# Side-chain substitutions in a minibinder for a plasmid maintenance system killer protein

The target was a plasmid maintenance system killer protein from Cytophagales, possibly a single domain of it.

Target sequence: MTIRFATQQLEDWFVGDYQGKQPFSEAVLKAYQKTIRKLDAADSLAILRQNKSLNFHPLKRDLEGKYAVRVNMQYRIILSIDDEGEIQILLIEQLTDYH

Starting binder sequence: SKYKGMTPEELIAKMKEKLAENEDDSDESKRIKKKFKQMVALYNRIMAAAGKMSKEELEEKLEIVRQVLRQLLYRLMAIIARVRARNQ

Predicted starting complex, target first:
């Protein structure tokens, strides 16, 4: 899937372009990178839905219309899907905990 | 941060140049090339519809294309650098 980032920080975490203290551990940022690579490698939403390790699912209420994928036991990625004609683009919006 | 000042047109030209240089045959290289072709097609559709858009709408759509192309170029350059280092 084609991927875009809502903030420069989310992209910098993906490409490894960061230094110093971060709000997430290096282990979490490595898991984030691995999760983004899985999203990048998937050819369609159908393939994303079939990947059990991603736990790709729609969100409800104040996040209705958005989706989540699993990073690890504590963290998830919140994303939206933007339709630009025939191309679906995943907008990475947030790396956050479950609680 | 890299390639921040490049337009979609400049990024498309640079991507064509670097895809021609790329000797890597990995799945990552193939995905980058496929996504580049999709972004060129999207760019062409946006430009064909530009007369029916506000300036603000056109700039917003072109910024989406630019961000994706910049990301793809960054990744492609990293692959090319790794291949060159391996072959040196």
């Amino acid at each position: 899937m084609t991927i875009r980032f809502a903030t420069q920080q989310l992209e910098d975490w993906f490409v490894g372009d960061y230094q110093g203290k971060q709000p997430f551990s290096e282990a979490v940022l490595k898991a984030y990178q691995k999760t983004i690579r899985k999203l990048d490698a998937a050819d369609s939403l159908a393939i994303l839905r079939q990947n059990k390790s991603l736990n790709f699912h729609p969100l409800k209420r104040d996040l209705e219309g958005k989706y989540a994928v699993r990073v690890n036991m504590q963290y998830r990625i919140i994303l939206s899907i933007d339709d630009e004609g025939e191309i679906q683009i995943l907008l990475i919006e947030q790396l956050t905990d479950y609680h | 941060s890299k390639y921040k000042g490049m337009t979609p047109e400049e990024l498309i030209a640079k991507m064509k140049e670097k895809l021609a240089e790329n000797e890597d045959d990995s799945d990552e290289s193939k995905r980058i090339k496929k996504k580049f072709k999709q972004m060129v097609a999207l760019y062409n559709r946006i430009m064909a519809a530009a007369g029916k858009m506000s300036k603000e709408e056109l700039e917003e759509k072109l910024e989406i294309v630019r961000q994706v192309l910049r990301q793809l170029l960054y990744r492609l350059m990293a692959i090319i650098a790794r291949v060159r280092a391996r072959n040196q």

Every structure and change in binding described here was predicted by computation, and none was measured.

## 1. p.Lys52Glu

The first candidate, p.Lys52Glu, was likely a wash. This position in the binder's second helix made no lasting contact with the target as either lysine or glutamate, which probably explains why reversing its charge mattered so little. The starting design remained the incumbent.

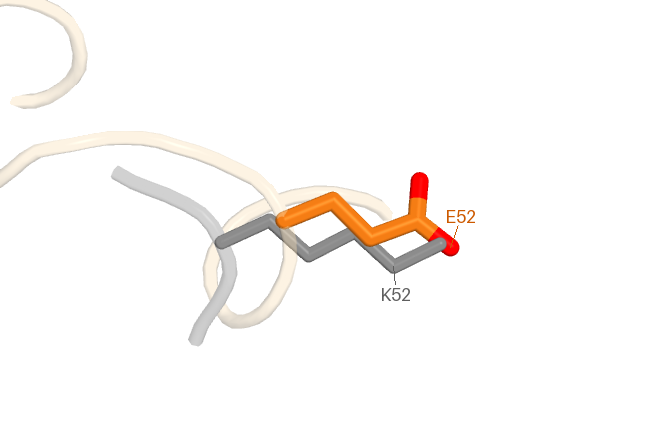
The p.Lys52Glu site, with the old side chain gray and the new one orange; target residues, blue in these close-ups, are too distant to appear. These views use one predicted model apiece and draw its polar contacts as dashes; only those that persist from model to model count as bonds in the text.

## 2. p.Tyr74Lys

For p.Tyr74Lys, the predicted consequence for complex formation was negligible. In the binder's third helix, Tyr74 had rested against target Val15, whereas lysine only grazed target Gln8 and Glu11. The aromatic ring appeared dispensable, and the incumbent stayed.

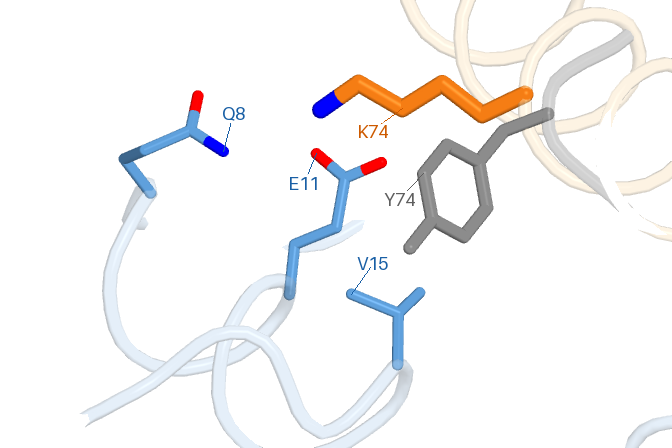
The p.Tyr74Lys substitution with target Gln8, Glu11 and Val15.

## 3. p.Arg31Phe, p.Ile64Val and p.Arg70Lys

When introduced together, p.Arg31Phe, p.Ile64Val and p.Arg70Lys greatly impaired predicted binding. Arg31, in the binder's second helix, had formed a salt bridge with target Asp40 and touched target Ala41; phenylalanine merely lay against Asp40. In the third helix, the smaller Val64 lost isoleucine's contact with target Arg4, and Lys70 failed to keep arginine's salt bridge to target Glu11.

The binder also shifted, separating its Lys61 from target Glu84. No single substitution could be blamed, and all were discarded.

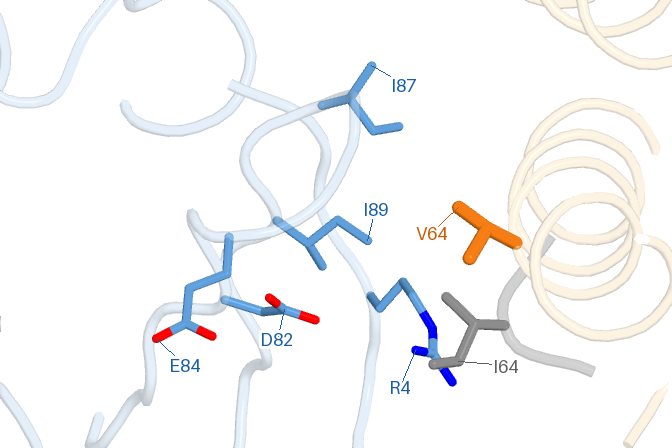
The p.Ile64Val substitution with target Arg4, Asp82, Glu84, Ile87 and Ile89.

## 4. p.Ser1Thr, p.Arg31Gly and p.Lys35Arg

Combining p.Ser1Thr, p.Arg31Gly and p.Lys35Arg was likely a setback. At the binder's N-terminus, threonine lost serine's hydrogen bond to target Asp17, while Gly31 had no side chain to offer target Asp40. In the second helix, Arg35 preserved lysine's salt bridge to Asp40 and its hydrogen bonds to the target backbone at Met1 and Asp40. The loss of Arg31 was a plausible cause, though it was not isolated here. The incumbent held.

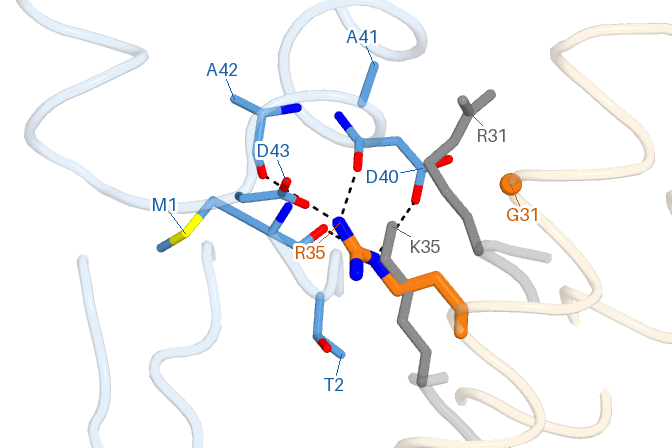
The p.Lys35Arg and p.Arg31Gly substitutions near target Met1, Thr2, Asp40 and Ala41.

## 5. p.Arg31Tyr

The modelled consequence of p.Arg31Tyr was a large loss in complex formation. Tyrosine hydrogen-bonded to target Asp40 but, being neutral, could not replace the salt bridge. Binder Lys35 also lost its own bridge to Asp40 and both backbone hydrogen bonds. This suggested that Arg31 supplied an important charge and helped hold its neighbour in place, and arginine was retained.

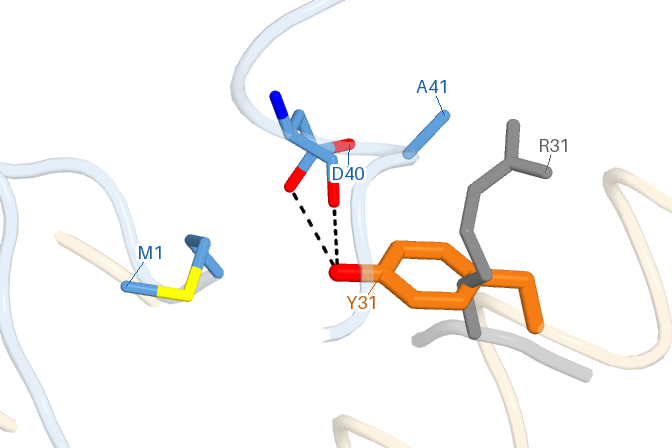
The p.Arg31Tyr substitution with target Met1, Asp40 and Ala41.

## 6. p.Arg31Trp, p.Lys34Glu and p.Gln67Phe

In this binder, p.Arg31Trp, p.Lys34Glu and p.Gln67Phe together severely impaired predicted binding. The candidate could not be placed reliably on the target, so its contacts were unknown. It had given up the groups behind two salt bridges, from Arg31 to target Asp40 and from Lys34 to target Asp43, and behind a hydrogen bond from third-helix Gln67 to target Arg4. Glutamate may also have repelled Asp43. None of the substitutions was kept.

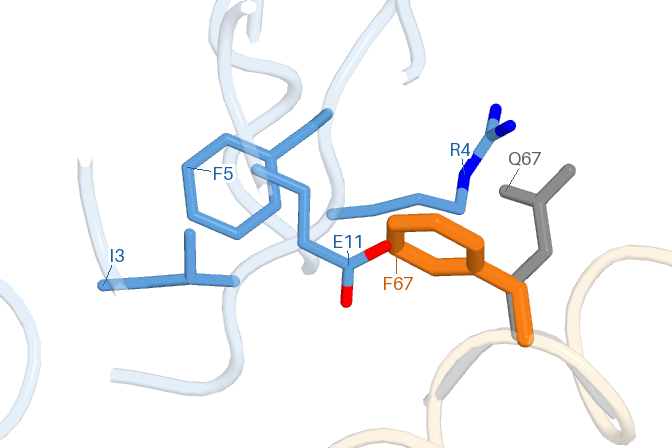
The p.Gln67Phe substitution, overlaid on the earlier design's pose, with target Ile3, Arg4, Phe5 and Glu11.

## 7. p.Lys61Asn

The p.Lys61Asn candidate was likely a setback. From the binder's third helix, Lys61 had formed a salt bridge with Glu84 on a target strand. The shorter, uncharged asparagine made no persistent contact, and binder Leu42 lost touch with Glu84 too. Lysine's reach and charge both seemed useful, and the incumbent was unchanged.

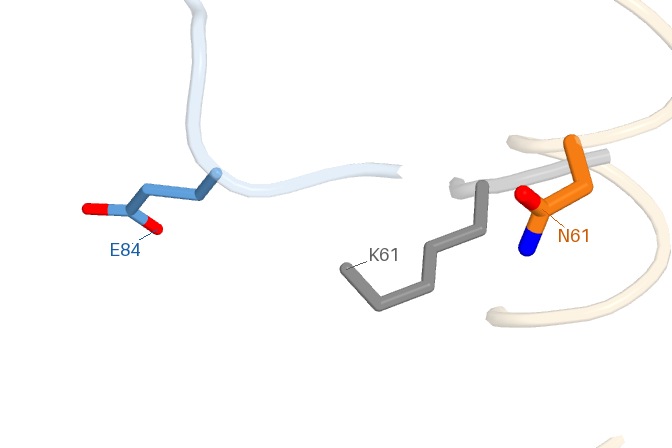
The p.Lys61Asn substitution with target Glu84.

## 8. p.Arg31Gln, p.Lys35Leu and p.Leu42Phe

For p.Arg31Gln, p.Lys35Leu and p.Leu42Phe, all in the binder's second helix, the joint prediction was a large loss in complex formation. Gln31 hydrogen-bonded to the backbone of target Asp40 and Leu35 only brushed that area, so both positions lost their salt bridges. Phe42 kept leucine's contacts with target Glu84 and Ile87. Removing two positive charges beside Asp40 seemed the likeliest explanation, although the effects could not be separated. The candidate was dropped.

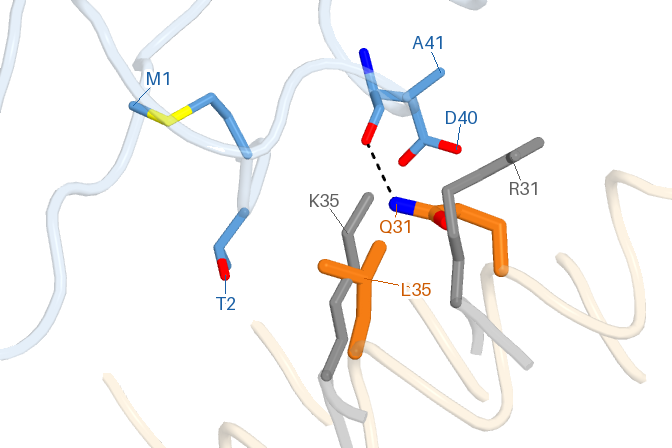
The p.Lys35Leu and p.Arg31Gln substitutions with target Met1, Thr2, Asp40 and Ala41.

## 9. p.Lys33Ala

When introduced into the binder's second helix, p.Lys33Ala improved predicted binding. Neither residue had a sustained contact with the target, although binder Arg70 gained a hydrogen bond to target Gln8. Alanine favors helices and may have steadied this one, but the contacts at position 33 did not explain the gain. This candidate became the incumbent.

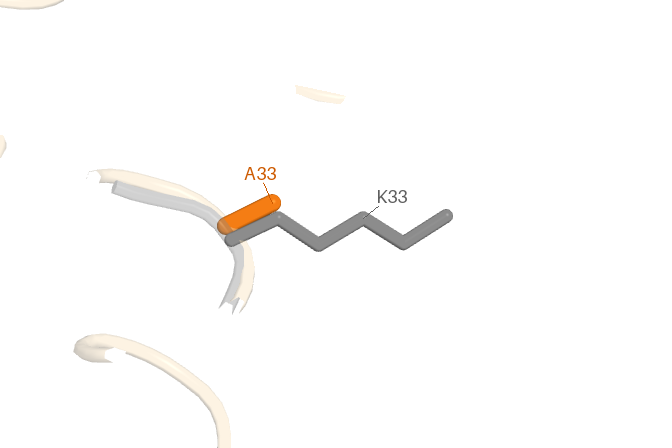
The p.Lys33Ala site, with no target residue near enough to be drawn.

## 10. p.Arg75Met

On the new incumbent, p.Arg75Met was likely a setback. Arg75, in the binder's third helix, had both leaned against target Phe14 and formed a salt bridge with target Asp40. Methionine kept only the Phe14 contact. Nearby, hydrogen bonds from binder Arg70 to target Gln8 and from binder Gln71 to the backbone of target Ile3 disappeared. In this setting, the lost polar contacts apparently went uncompensated, and the incumbent stayed.

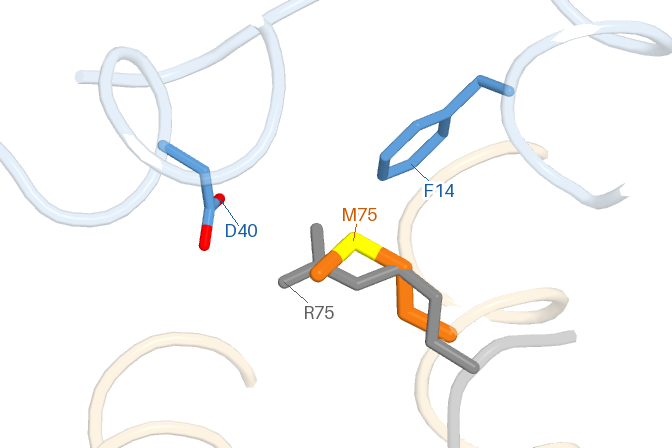
The p.Arg75Met substitution with target Phe14 and Asp40.

## 11. p.Arg31Phe

On its own, p.Arg31Phe brought a large predicted loss in complex formation. With the arginine that had paired with target Asp40 gone, no dependable binding arrangement emerged. As with tyrosine, an aromatic ring seemed a poor replacement for a positive charge, so Arg31 remained.

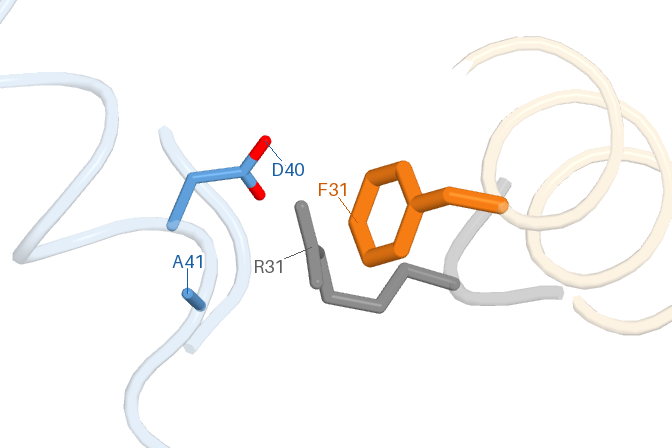
The p.Arg31Phe substitution with target Asp40 and Ala41.

## 12. p.Tyr74His

Introducing p.Tyr74His had essentially no effect on predicted binding. Histidine kept tyrosine's contact with target Val15 and added hydrogen bonds to target Glu11 and Asp17, while binder Leu42 drew away from target Glu84. The new bonds may only have replaced bonds to water. As with lysine, the position appeared tolerant, and the incumbent kept its tyrosine.

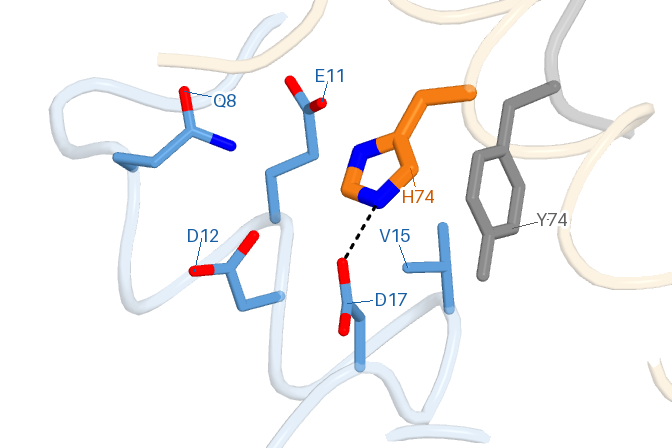
The p.Tyr74His substitution with target Gln8, Glu11, Asp12, Val15 and Asp17.

## 13. p.Ile32Val, p.Gln71Pro and p.Arg75Met

Together, p.Ile32Val, p.Gln71Pro and p.Arg75Met were likely a large improvement. Position 32, in the binder's second helix, had no regular target contact before or after. In the third helix, Pro71 exchanged glutamine's hydrogen bond to the backbone of target Ile3 for nonpolar contacts with target Phe5 and Phe14. Met75 lay against Phe14 and Asp40, without arginine's salt bridge.

Proline often disrupts helices, but here its ring may have joined methionine in covering the target's aromatic patch. Because p.Arg75Met alone had been unfavorable, the gain evidently required one or both of the other substitutions, though neither was tested singly. All three were carried into the new incumbent.

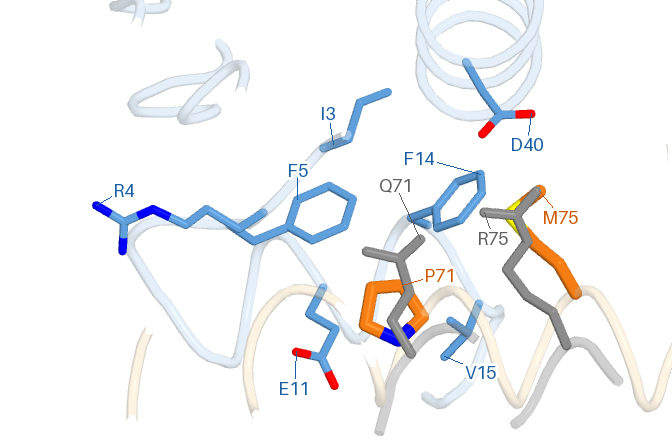
The p.Gln71Pro and p.Arg75Met substitutions near target Ile3, Phe5, Phe14 and Asp40.

## 14. p.Leu42Tyr

For p.Leu42Tyr, the computed consequence for complex formation was no real difference. Leucine now touched only target Glu84; tyrosine added a hydrogen bond to it and reached target Ile87. However, binder Met39 lost its contact with Ile87, perhaps cancelling any benefit. The incumbent kept Leu42.

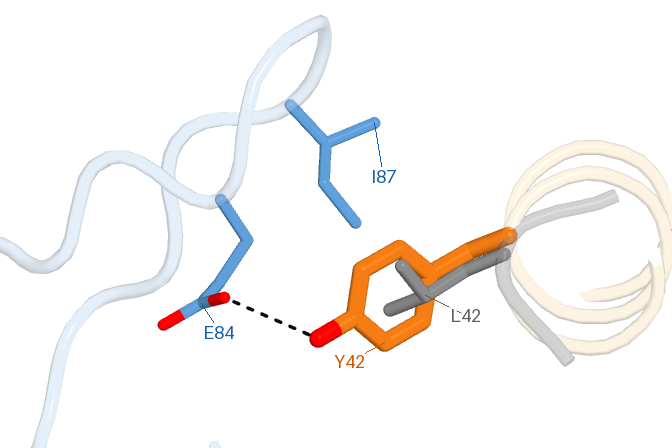
The p.Leu42Tyr substitution with target Glu84 and Ile87.

## 15. p.Lys61Asn

When introduced into this incumbent, p.Lys61Asn greatly impaired predicted binding. Once again, the salt bridge to target Glu84 vanished along with binder Leu42's contact there. A new bridge from binder Lys4 to target Asp17 did not make up for it. Losses in two backgrounds strengthened the case for Lys61, which was retained.

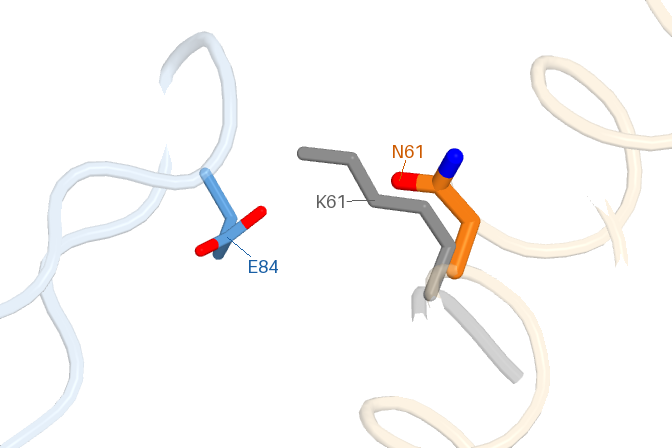
The p.Lys61Asn substitution beside target Glu84.

## 16. p.Lys61Leu, p.Ile64His and p.Tyr74Leu

The combination of p.Lys61Leu, p.Ile64His and p.Tyr74Leu was likely a major setback, and it yielded no trustworthy model of the complex. In the incumbent, Lys61 had paired with target Glu84, Ile64 had nestled against target Arg4 and Glu84, and Tyr74 had touched target Val15. Earlier candidates made the missing charge at position 61 a suspect, but the other substitutions could have contributed. The incumbent stood.

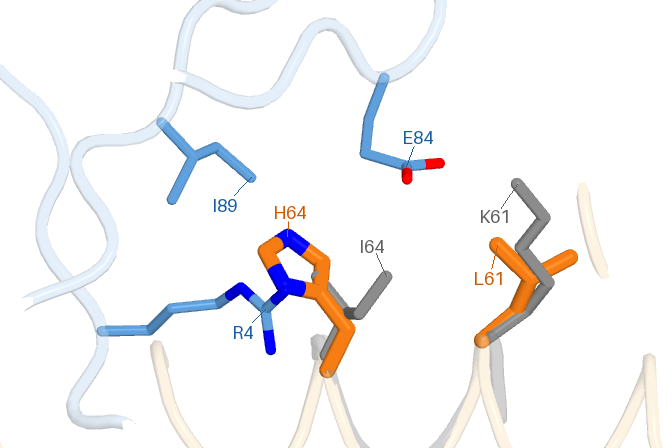
The p.Ile64His and p.Lys61Leu substitutions, overlaid on the earlier design's pose, with target Arg4, Glu84 and Ile89.

## What the predictions favor

The best design was candidate 13, carrying p.Ile32Val, p.Lys33Ala, p.Gln71Pro and p.Arg75Met. Its predicted binding was far better than the starting design's, and its interface was modelled with confidence.

Final binder sequence: SKYKGMTPEELIAKMKEKLAENEDDSDESKRVAKKFKQMVALYNRIMAAAGKMSKEELEEKLEIVRQVLRPLLYMLMAIIARVRARNQ

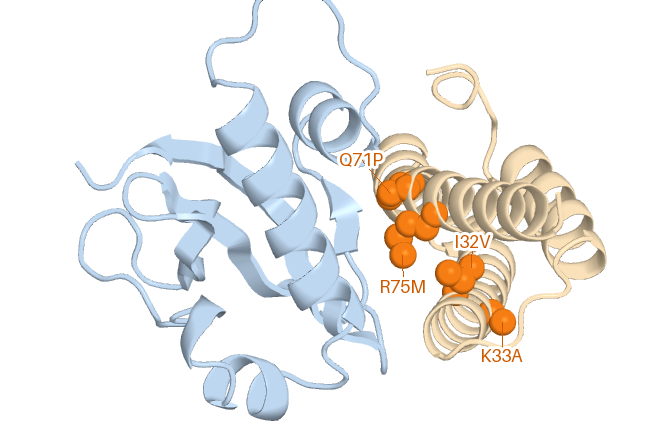
The final complex, with the target pale blue, the binder pale orange and side chains that differ from the start shown as orange spheres.

The predictions favor long, positively charged side chains facing the target's Asp40 and Glu84. Binder Arg31 and Lys61 have the firmest support, since single substitutions at each lowered predicted binding. Lys35 at target Asp40 and Arg70 at target Glu11 also form salt bridges, but were changed only in combinations.

Nonpolar contacts complete the modelled interface. Binder Met39, Leu42, Ile64 and Val68 lie along the target's strands, while Pro71 and Met75 cover its Phe5 and Phe14 patch. That pair is best kept together with Val32, as tested, and alongside Ala33. Binder positions 42, 52 and 74 tolerated the single substitutions tried, and extra hydrogen bonds at 42 or 74 brought no predicted gain.

The changes to avoid are neutral or aromatic replacements for Arg31, removal of the charge at Lys61, and Met75 introduced on its own.